# Side-chain swaps in a minibinder against a tetratricopeptide repeat protein

The target was a tetratricopeptide repeat protein from a Spirochaetota bacterium.

Target sequence: MIKKFLKYYIILFLLLQSAWAQLTNTIIEENREFWNTLIQNITISNKNLLYASYIAYKDKLYDLSIDSFQECINQNTDNQVIQGIANYYIGKNFYNLGEYKKAVLYFLATERYTMDQYTYIKAAALINASVCYIQINDTVMAKTYLQKSMQYDTEGAYKTTIETLLQSLKDN

Starting binder sequence: MSEEEIKKRYDKYRKGFRKAKKKAKSKDEKKAYEEAIKLADEMEKAGVSDPEEIAELVLKLSEAPRRLYARILIKLYKKKA

A model of the two together, with the target as the first chain:
């Protein structure tokens, strides 16, 4: 009886720690379905480079992915869709490298370059910027970007995430 | 995309995967590259040319051929600037 009870307590504790780590230490991981919709009208060459850069990111080839997404930007300086996607994933690459201040810059660039009607992407980028600030213990900036992301999240796609993060920052 | 351009693309993938297969040290690695070569053959036979569809199929491969695919494609398209 006591061993069975201790086993359940240990399992529950590990699940709670895992859930908390995801809420406070993770960025928005997937918006690829939305991304795929945005890129319908770009060239085959640009699509190939974007998807290859994404696969490099998924397989943890972070430096290669950053260089390749930057090349997407360099080849397409006037294309807001490519700018938004590439900056967003460069930010995610820097986040995974632990370079949180750099990641913030790219998530802010995502918000700036993404067309105004794609508020879902703008919200995700600012949530990710706030998570970066949590990683470096800047709760003031984290709260600031979470509040701004809520203004973009009019459809509520990230409502639970934003509210949970804001609540956790209030308790500190 | 022309049939010649599609064939050139798949030839590059297969060449890279065959080279990696020769260098692989384990049976599992060799098998992973064999499966990647087979996928390239099947995609070409089916006329798959859409980059999104290719990427979705490549994502189903093991990690090693996925990483090599990304390196090959990035090298190829960085030179088109």
């Amino acid at each position: 009886m006591i061993k069975k009870f201790l086993k359940y307590y240990i399992i529950l504790f590990l699940l709670l720690q895992s859930a908390w780590a995801q809420l406070t230490n993770t960025i928005i991981e997937e918006n690829r379905e939305f991304w795929n919709t945005l890129i319908q009208n770009i060239t085959i060459s640009n699509k190939n480079l974007l998807y290859a850069s994404y696969i490099a990111y998924k397989d943890k080839l972070y430096d290669l992915s950053i260089d390749s997404f930057q090349e997407c930007i360099n080849q397409n300086t006037d294309n807001q869709v490519i700018q938004g996607i590439a900056n967003y994933y460069i930010g995610k690459n820097f986040y995974n490298l632990g370079e949180y201040k750099k990641a913030v810059l790219y998530f802010l660039a995502t918000e700036r370059y993404t067309m105004d009607q794609y508020t879902y992407i703008k919200a995700a980028a600012l949530i990710n910027a706030s998570v970066c600030y949590i990683q470096i213990n800047d709760t003031v900036m984290a709260k600031t970007y979470l509040q701004k992301s809520m203004q973009y999240d009019t459809e509520g796609a990230y409502k639970t995430t934003i509210e949970t993060l804001l609540q956790s920052l209030k308790d500190n | 995309m022309s049939e010649e351009e599609i064939k050139k693309r798949y030839d590059k993938y297969r060449k890279g995967f065959r080279k990696a297969k020769k260098k692989a040290k384990s049976k599992d690695e060799k098998k992973a590259y064999e499966e990647a070569i087979k996928l390239a053959d099947e995609m070409e036979k089916a006329g798959v040319s859409d980059p999104e569809e290719i990427a979705e199929l490549v994502l189903k491969l093991s990690e090693a051929p996925r990483r090599l695919y990304a390196r090959i494609l990035i090298k190829l398209y960085k030179k088109k600037a």

All structures and binding effects described here were computed, and none was measured.

## Helix 4 and the amino terminus

The first variant swapped the binder's Ile74 to Tyr and Tyr77 to Ser, both in helix 4. Ile74 had rested against target Ala52, Leu64 and Ser68, while Tyr77 lay across target Ser45, Asn48 and Leu49 and hydrogen-bonded to Asn48. Predicted binding was far weaker, and the binder could not be placed reliably. Crowding at position 74 and the loss of a broad ring at 77 were both plausible causes.

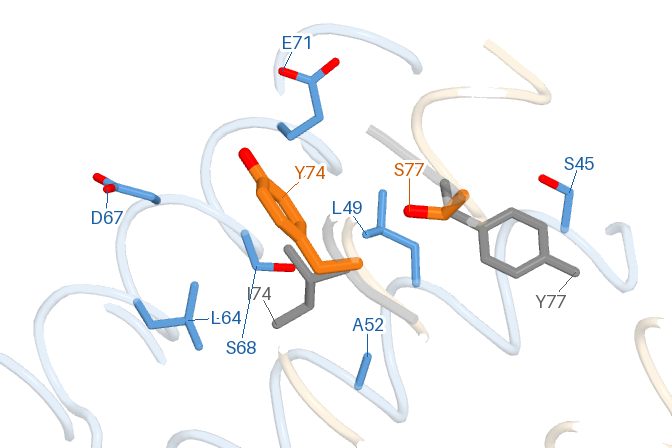
Ile74 to Tyr and Tyr77 to Ser near target Leu49, Ala52 and Leu64, with old side chains gray, new ones orange and target residues blue. Each close-up shows one of several predicted models, with close polar atoms joined by dashes; the text counts only contacts that most of the models share.

Met1, which grazed target Ile44 and Asn48 from the tip of the binder, was swapped to Leu. Predicted binding was essentially unchanged, and the starting sequence remained the working design. Leu1 made no lasting contact, suggesting that this terminus contributed little.

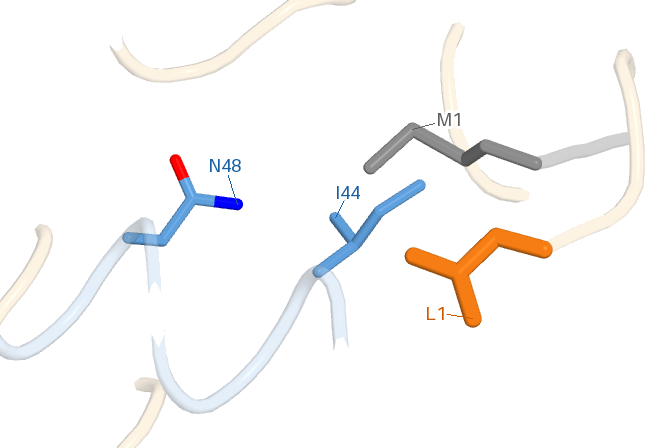
Met1 to Leu, beside target Ile44 and Asn48.

## Helices 3 and 1

In binder helix 3, Leu59 to Ile altered a side chain that leaned on target Ile55. The variant scored far below the working design, with no dependable binding arrangement. Since both residues are hydrophobic and equal in size, shape probably mattered: isoleucine branches next to the backbone and may have fitted this spot poorly.

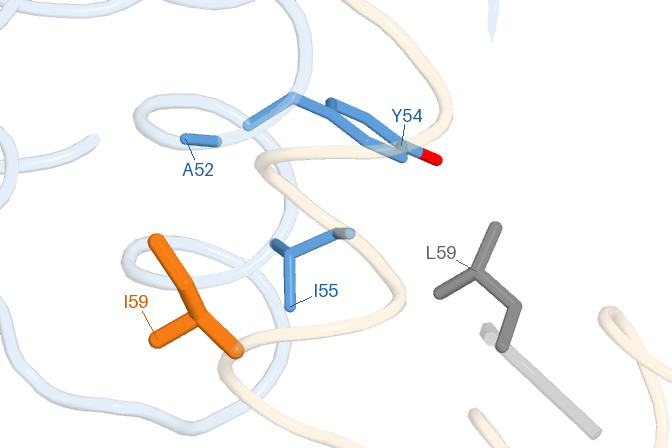
Leu59 to Ile, overlaid on the earlier design's pose, with target Ala52, Tyr54 and Ile55.

Tyr13 to Leu changed a residue in binder helix 1 that had no stable contact with the target. The swap was predicted to be helpful and entered the working design. Leu13 also stayed clear of the target, while binder Leu73 lost its contact with target Ala52 and binder Tyr77 its backbone hydrogen bond to target Gln75. These contacts did not explain the gain.

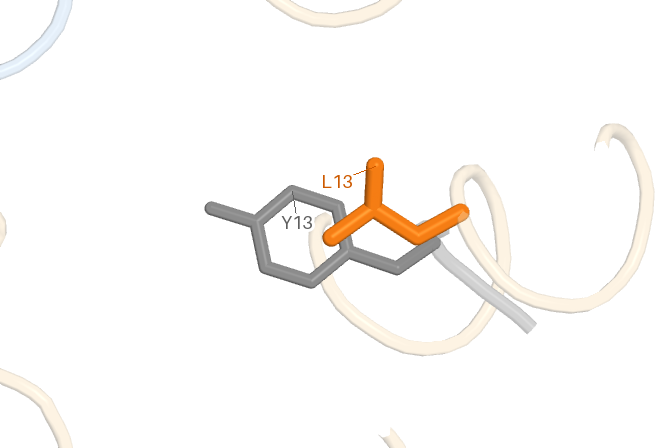
Tyr13 to Leu, with no target residue near enough to draw.

The next variant combined Arg9 to Asn, Pro51 to Leu and Lys78 to Leu. Arg9 had hydrogen-bonded to target Asn48, and Pro51, in helix 3, had nestled among target Ile44, Lys47 and Asn48. Lys78 had formed a salt bridge with target Asp67 and touched Glu71. Predicted binding was greatly reduced, and the swaps were dropped. No convincing complex emerged; the loss of polar partners or of proline's compact fit could have been responsible.

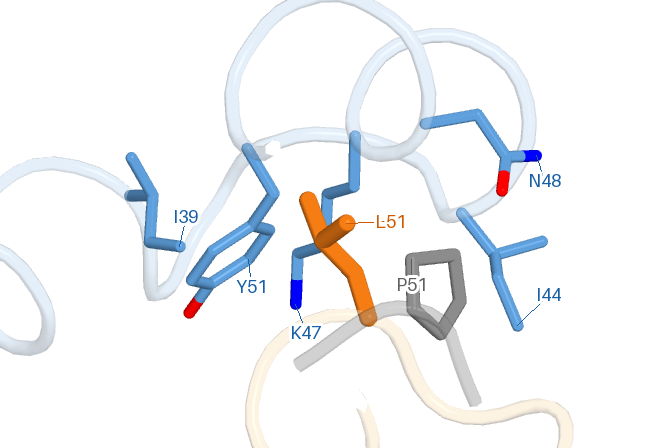
Pro51 to Leu, superimposed on the earlier design's pose, among target Ile44, Lys47, Asn48 and Tyr51.

## Along the face of helix 4

Arg67 to Lys was paired with Lys80 to Glu. Arg67 had contacted target Asp59 and Leu61 and hydrogen-bonded to the Asp59 backbone, while Lys80 lay against target Gln75. The pair was predicted to be harmful and was set aside. Lys67 kept its neighbors but lacked the hydrogen bond, and Glu80 only brushed target Ser45. The missing bond may have mattered, although the swaps were not separated here.

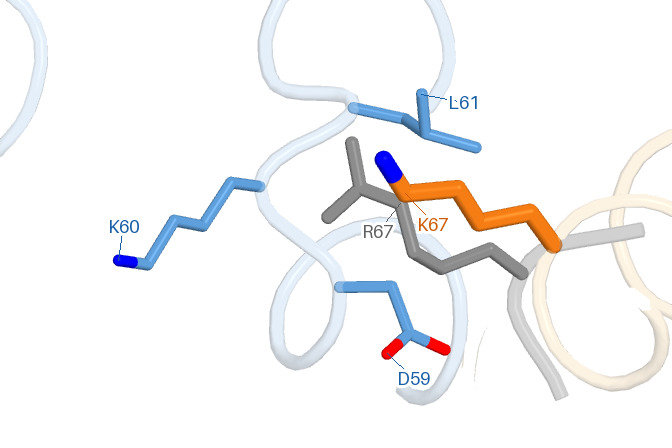
Arg67 to Lys, next to target Asp59, Lys60 and Leu61.

Another variant made the swaps Met1 to Thr and Lys78 to Arg. Met1 had skimmed target Asn48, and Lys78 had engaged target Asp67 and Glu71. It scored about level with the working design and was not adopted. Thr1 had no regular partner, and Arg78 touched target Glu71 without the Asp67 salt bridge, which was therefore probably dispensable.

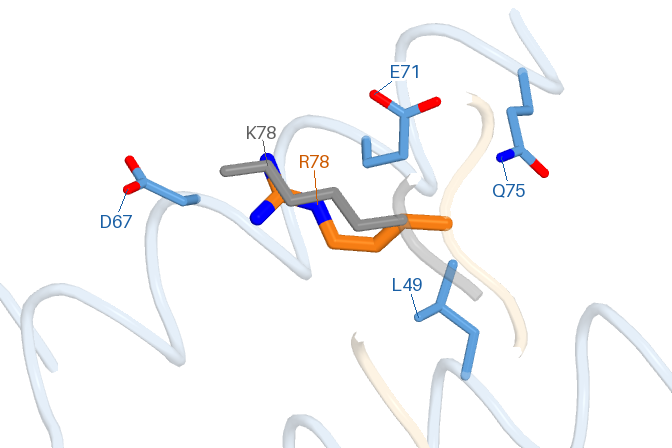
Lys78 to Arg, with target Asp67, Glu71 and Gln75.

Glu42 to Lys, Ala70 to Ile and Lys80 to Glu came together. Glu42, in helix 2, had no consistent target contact; Ala70 sat against target Ile55 and Ala56, and Lys80 against target Gln75. Predicted binding was stronger, and all three swaps were carried forward.

Ile70 kept alanine's contacts and also reached target Asp59 and Leu61. Lys42 stayed off the interface, and Glu80 grazed target Ser45 and Asn48. Binder Ala55 and Val58 now met target Ile55 in place of binder Tyr69. Target Asp59 gained a salt bridge with binder Arg67 and no longer sat close to the like charge of binder Glu63, although binder Arg9 lost its hydrogen bond. Fuller hydrophobic packing at position 70 was a reasonable explanation, but no variant isolated it.

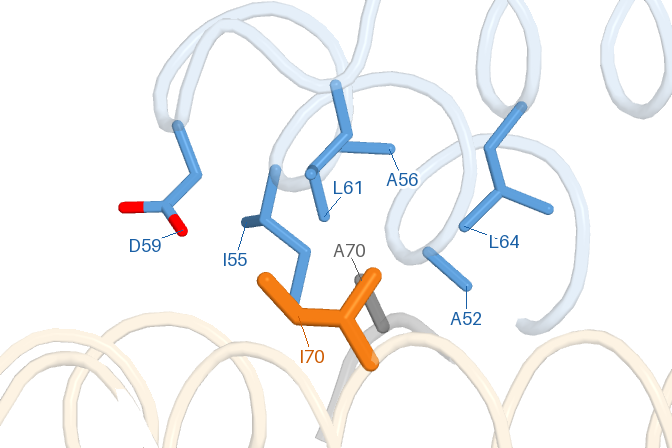
Ala70 to Ile, surrounded by target Ile55, Ala56, Asp59 and Leu61.

## The hydrophobic center

Ala55 to Val, Leu59 to Ile and Arg66 to Tyr were tried together. Binder Ala55 and Leu59 had both touched target Ile55, and Arg66 had formed a salt bridge with target Asp59. The combination was predicted to be very harmful and was discarded, having yielded no trustworthy complex. The swap at 59 had been damaging alone and might have sufficed, though extra bulk at 55 and lost charge at 66 could have contributed.

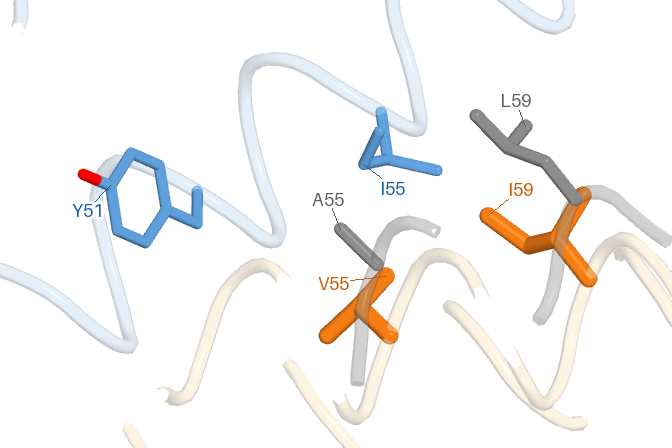
Ala55 to Val and Leu59 to Ile, facing target Tyr51 and Ile55.

Arg9 to Leu accompanied Ile74 to Val. By now Arg9 only brushed target Asn48, whereas Ile74 still met target Ala52, Leu64 and Ser68. Predicted binding was reduced, so the working design stood. Leu9 made no persistent contact, Val74 fell short of target Ser68, and binder Pro51 came away from target Ile44, Lys47 and Asn48. The shorter valine may have loosened the fit, though an effect of Leu9 could not be excluded.

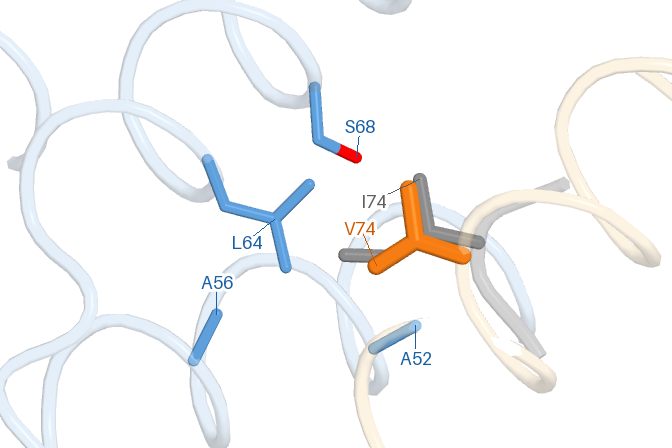
Ile74 to Val, with target Ala52, Leu64 and Ser68.

## Helix 2 and the charged rim

Asp28 to Glu lengthened an acidic side chain in binder helix 2 that had no regular target partner. It was predicted to be harmless but offered no clear gain and was not kept. Glu28 likewise stayed off the target, consistent with a mild change away from the interface. A hydrogen bond appeared between binder Glu52 and target Asn36 without evident benefit.

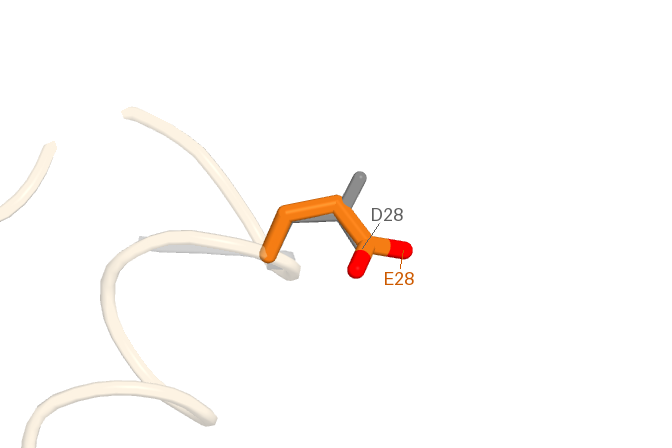
Asp28 to Glu, with no target residue within drawing range.

Glu56 to Asp was combined with Arg67 to Lys. Glu56, in helix 3, had no lasting contact at this stage. Arg67 touched target Leu61 and held target Asp59 through a salt bridge and a hydrogen bond to its backbone. This variant scored above the working design and replaced it.

Asp56 formed a salt bridge with target Arg32, and binder Glu52 gained hydrogen bonds to target Asn36 and Tyr51. This time Lys67 preserved all of arginine's interactions, suggesting that its fit depended on the surrounding sequence. The added polar contacts along helix 3 might have explained the gain, but neither swap was tested alone.

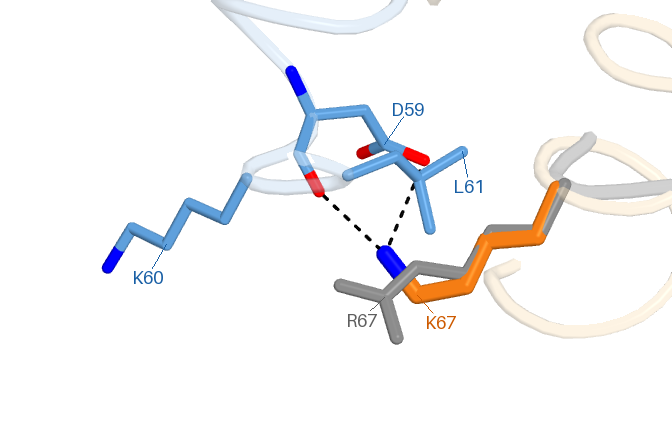
Arg67 to Lys, alongside target Asp59, Lys60 and Leu61.

Asp56 to Trp and Arg71 to Tyr put aromatic rings in place of charges. Asp56 had paired with target Arg32, and Arg71, in helix 4, had lain against target Leu64. Predicted binding was much weaker, and neither swap was retained. The binder's placement was uncertain; the removed salt bridge and the bulk of either ring were possible causes.

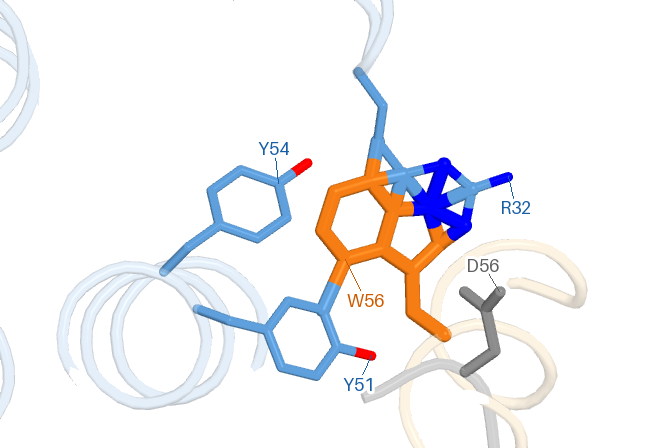
Asp56 to Trp, near target Arg32, Tyr51 and Tyr54.

## The start of helix 3

Pro51 to Lys was tested alone, at a position in contact with target Ile44, Lys47, Asn48 and Tyr51. The variant scored far below the working design. Of those neighbors, Lys51 retained only Asn48. Binder Glu52 lost its hydrogen bonds and binder Val58 left target Ile55, although binder Ala55 picked up target Tyr51. Proline's compact, rigid ring probably seated this end of the helix in a way that longer, flexible side chains could not.

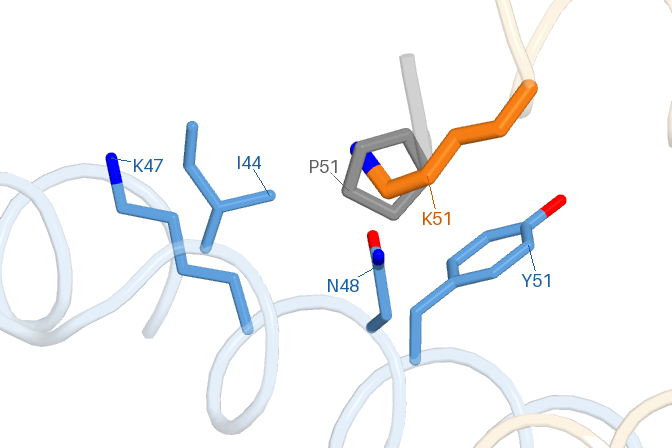
Pro51 to Lys, among target Ile44, Lys47, Asn48 and Tyr51.

## The flank of helix 4

Arg71 to Phe changed only the binder residue lying beside target Leu64. Predicted binding was sharply reduced, with no reliable docking geometry, and arginine stayed. A hydrophobic neighbor was apparently not enough to make a ring suitable. As the earlier tyrosine variant also suggested, this site may have needed a flexible or charged side chain.

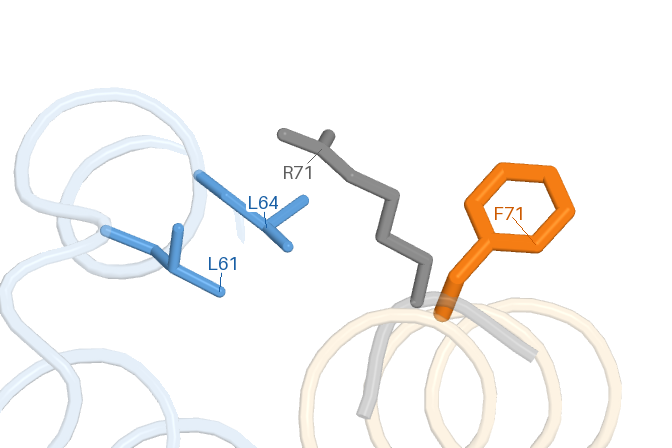
Arg71 to Phe, beside target Leu61 and Leu64.

Leu59 to Arg, Arg71 to Pro and Ala81 to Gly formed the next variant. Leu59 had touched target Ile55, Arg71 had touched target Leu64, and the terminal Ala81 had skimmed target Ser45, Leu49 and Gln75. The set was predicted to be strongly harmful and was left behind.

Arg59 traded its hydrophobic contact for a salt bridge with target Asp59, Pro71 still met target Leu64, and Gly81 made only glancing contacts. Binder Pro51 lost target Ile44 and Lys47, and binder Glu52 lost its hydrogen bond to target Tyr51. The new charge pair probably could not offset the loss of leucine's packing, the strain of a mid-helix proline, or both.

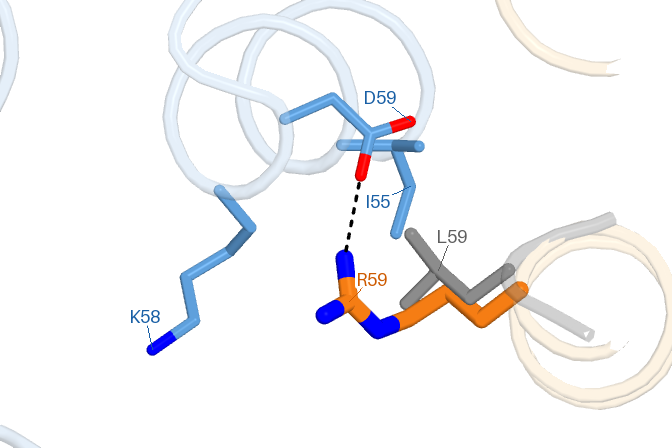
Leu59 to Arg, with target Ile55, Lys58 and Asp59.

Leu68 to Val shortened a side chain in binder helix 4 that had no sustained target contact. Predicted binding was improved, and the swap was kept. Val68 did not engage the target either, but binder Ala55 gained a contact with target Tyr51. A small adjustment between the binder's helices was possible, though the contacts left the cause unclear.

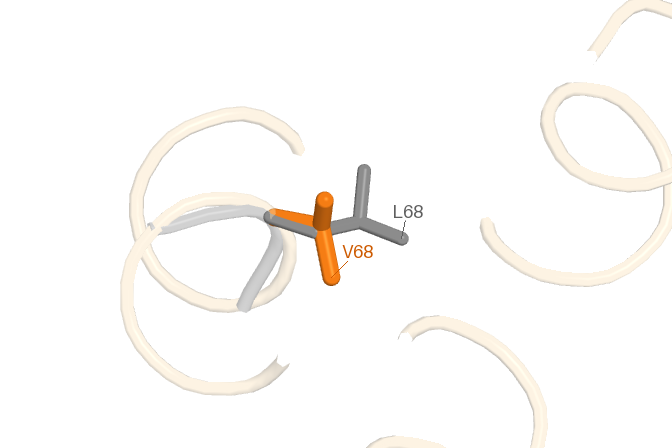
Leu68 to Val, with no target residue close enough to appear.

## The whole interface

That variant was the best overall, with predicted binding far stronger than at the start and a confidently modelled interface. It carried Tyr13 to Leu, Glu42 to Lys, Glu56 to Asp, Arg67 to Lys, Leu68 to Val, Ala70 to Ile and Lys80 to Glu.

Final binder sequence: MSEEEIKKRYDKLRKGFRKAKKKAKSKDEKKAYEEAIKLADKMEKAGVSDPEEIADLVLKLSEAPRKVYIRILIKLYKKEA

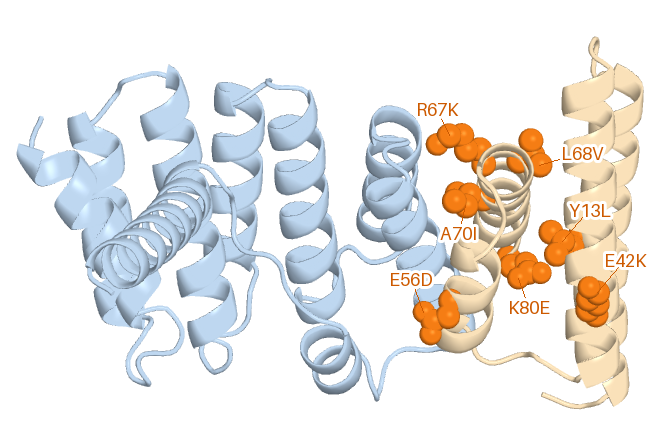
The whole final complex, with the target pale blue, the binder pale orange and side chains that differ from the start as orange spheres.

The predictions favored a closely fitted hydrophobic face on binder helices 3 and 4. Binder Ala55, Val58, Leu59 and Ile70 gathered around target Ile55, binder Ile74 spanned target Ala52, Leu64 and Ser68, and the ring of binder Tyr77 covered target Asn48 and Leu49. A compact proline at binder position 51 suited the patch around target Ile44. Complementary charges bordered this face, with acids at binder positions 52 and 56 for target Arg32 and bases at 66 and 67 for target Asp59.

The predictions disfavored replacing binder Pro51, changing Leu59 even to its isomer, and putting an aromatic ring at 71. Variants that resized Ile74 or removed the Tyr77 ring also fared worse, though always alongside other swaps. Away from the contact surface, the predictions preferred smaller aliphatic side chains: leucine at binder position 13 and valine at 68.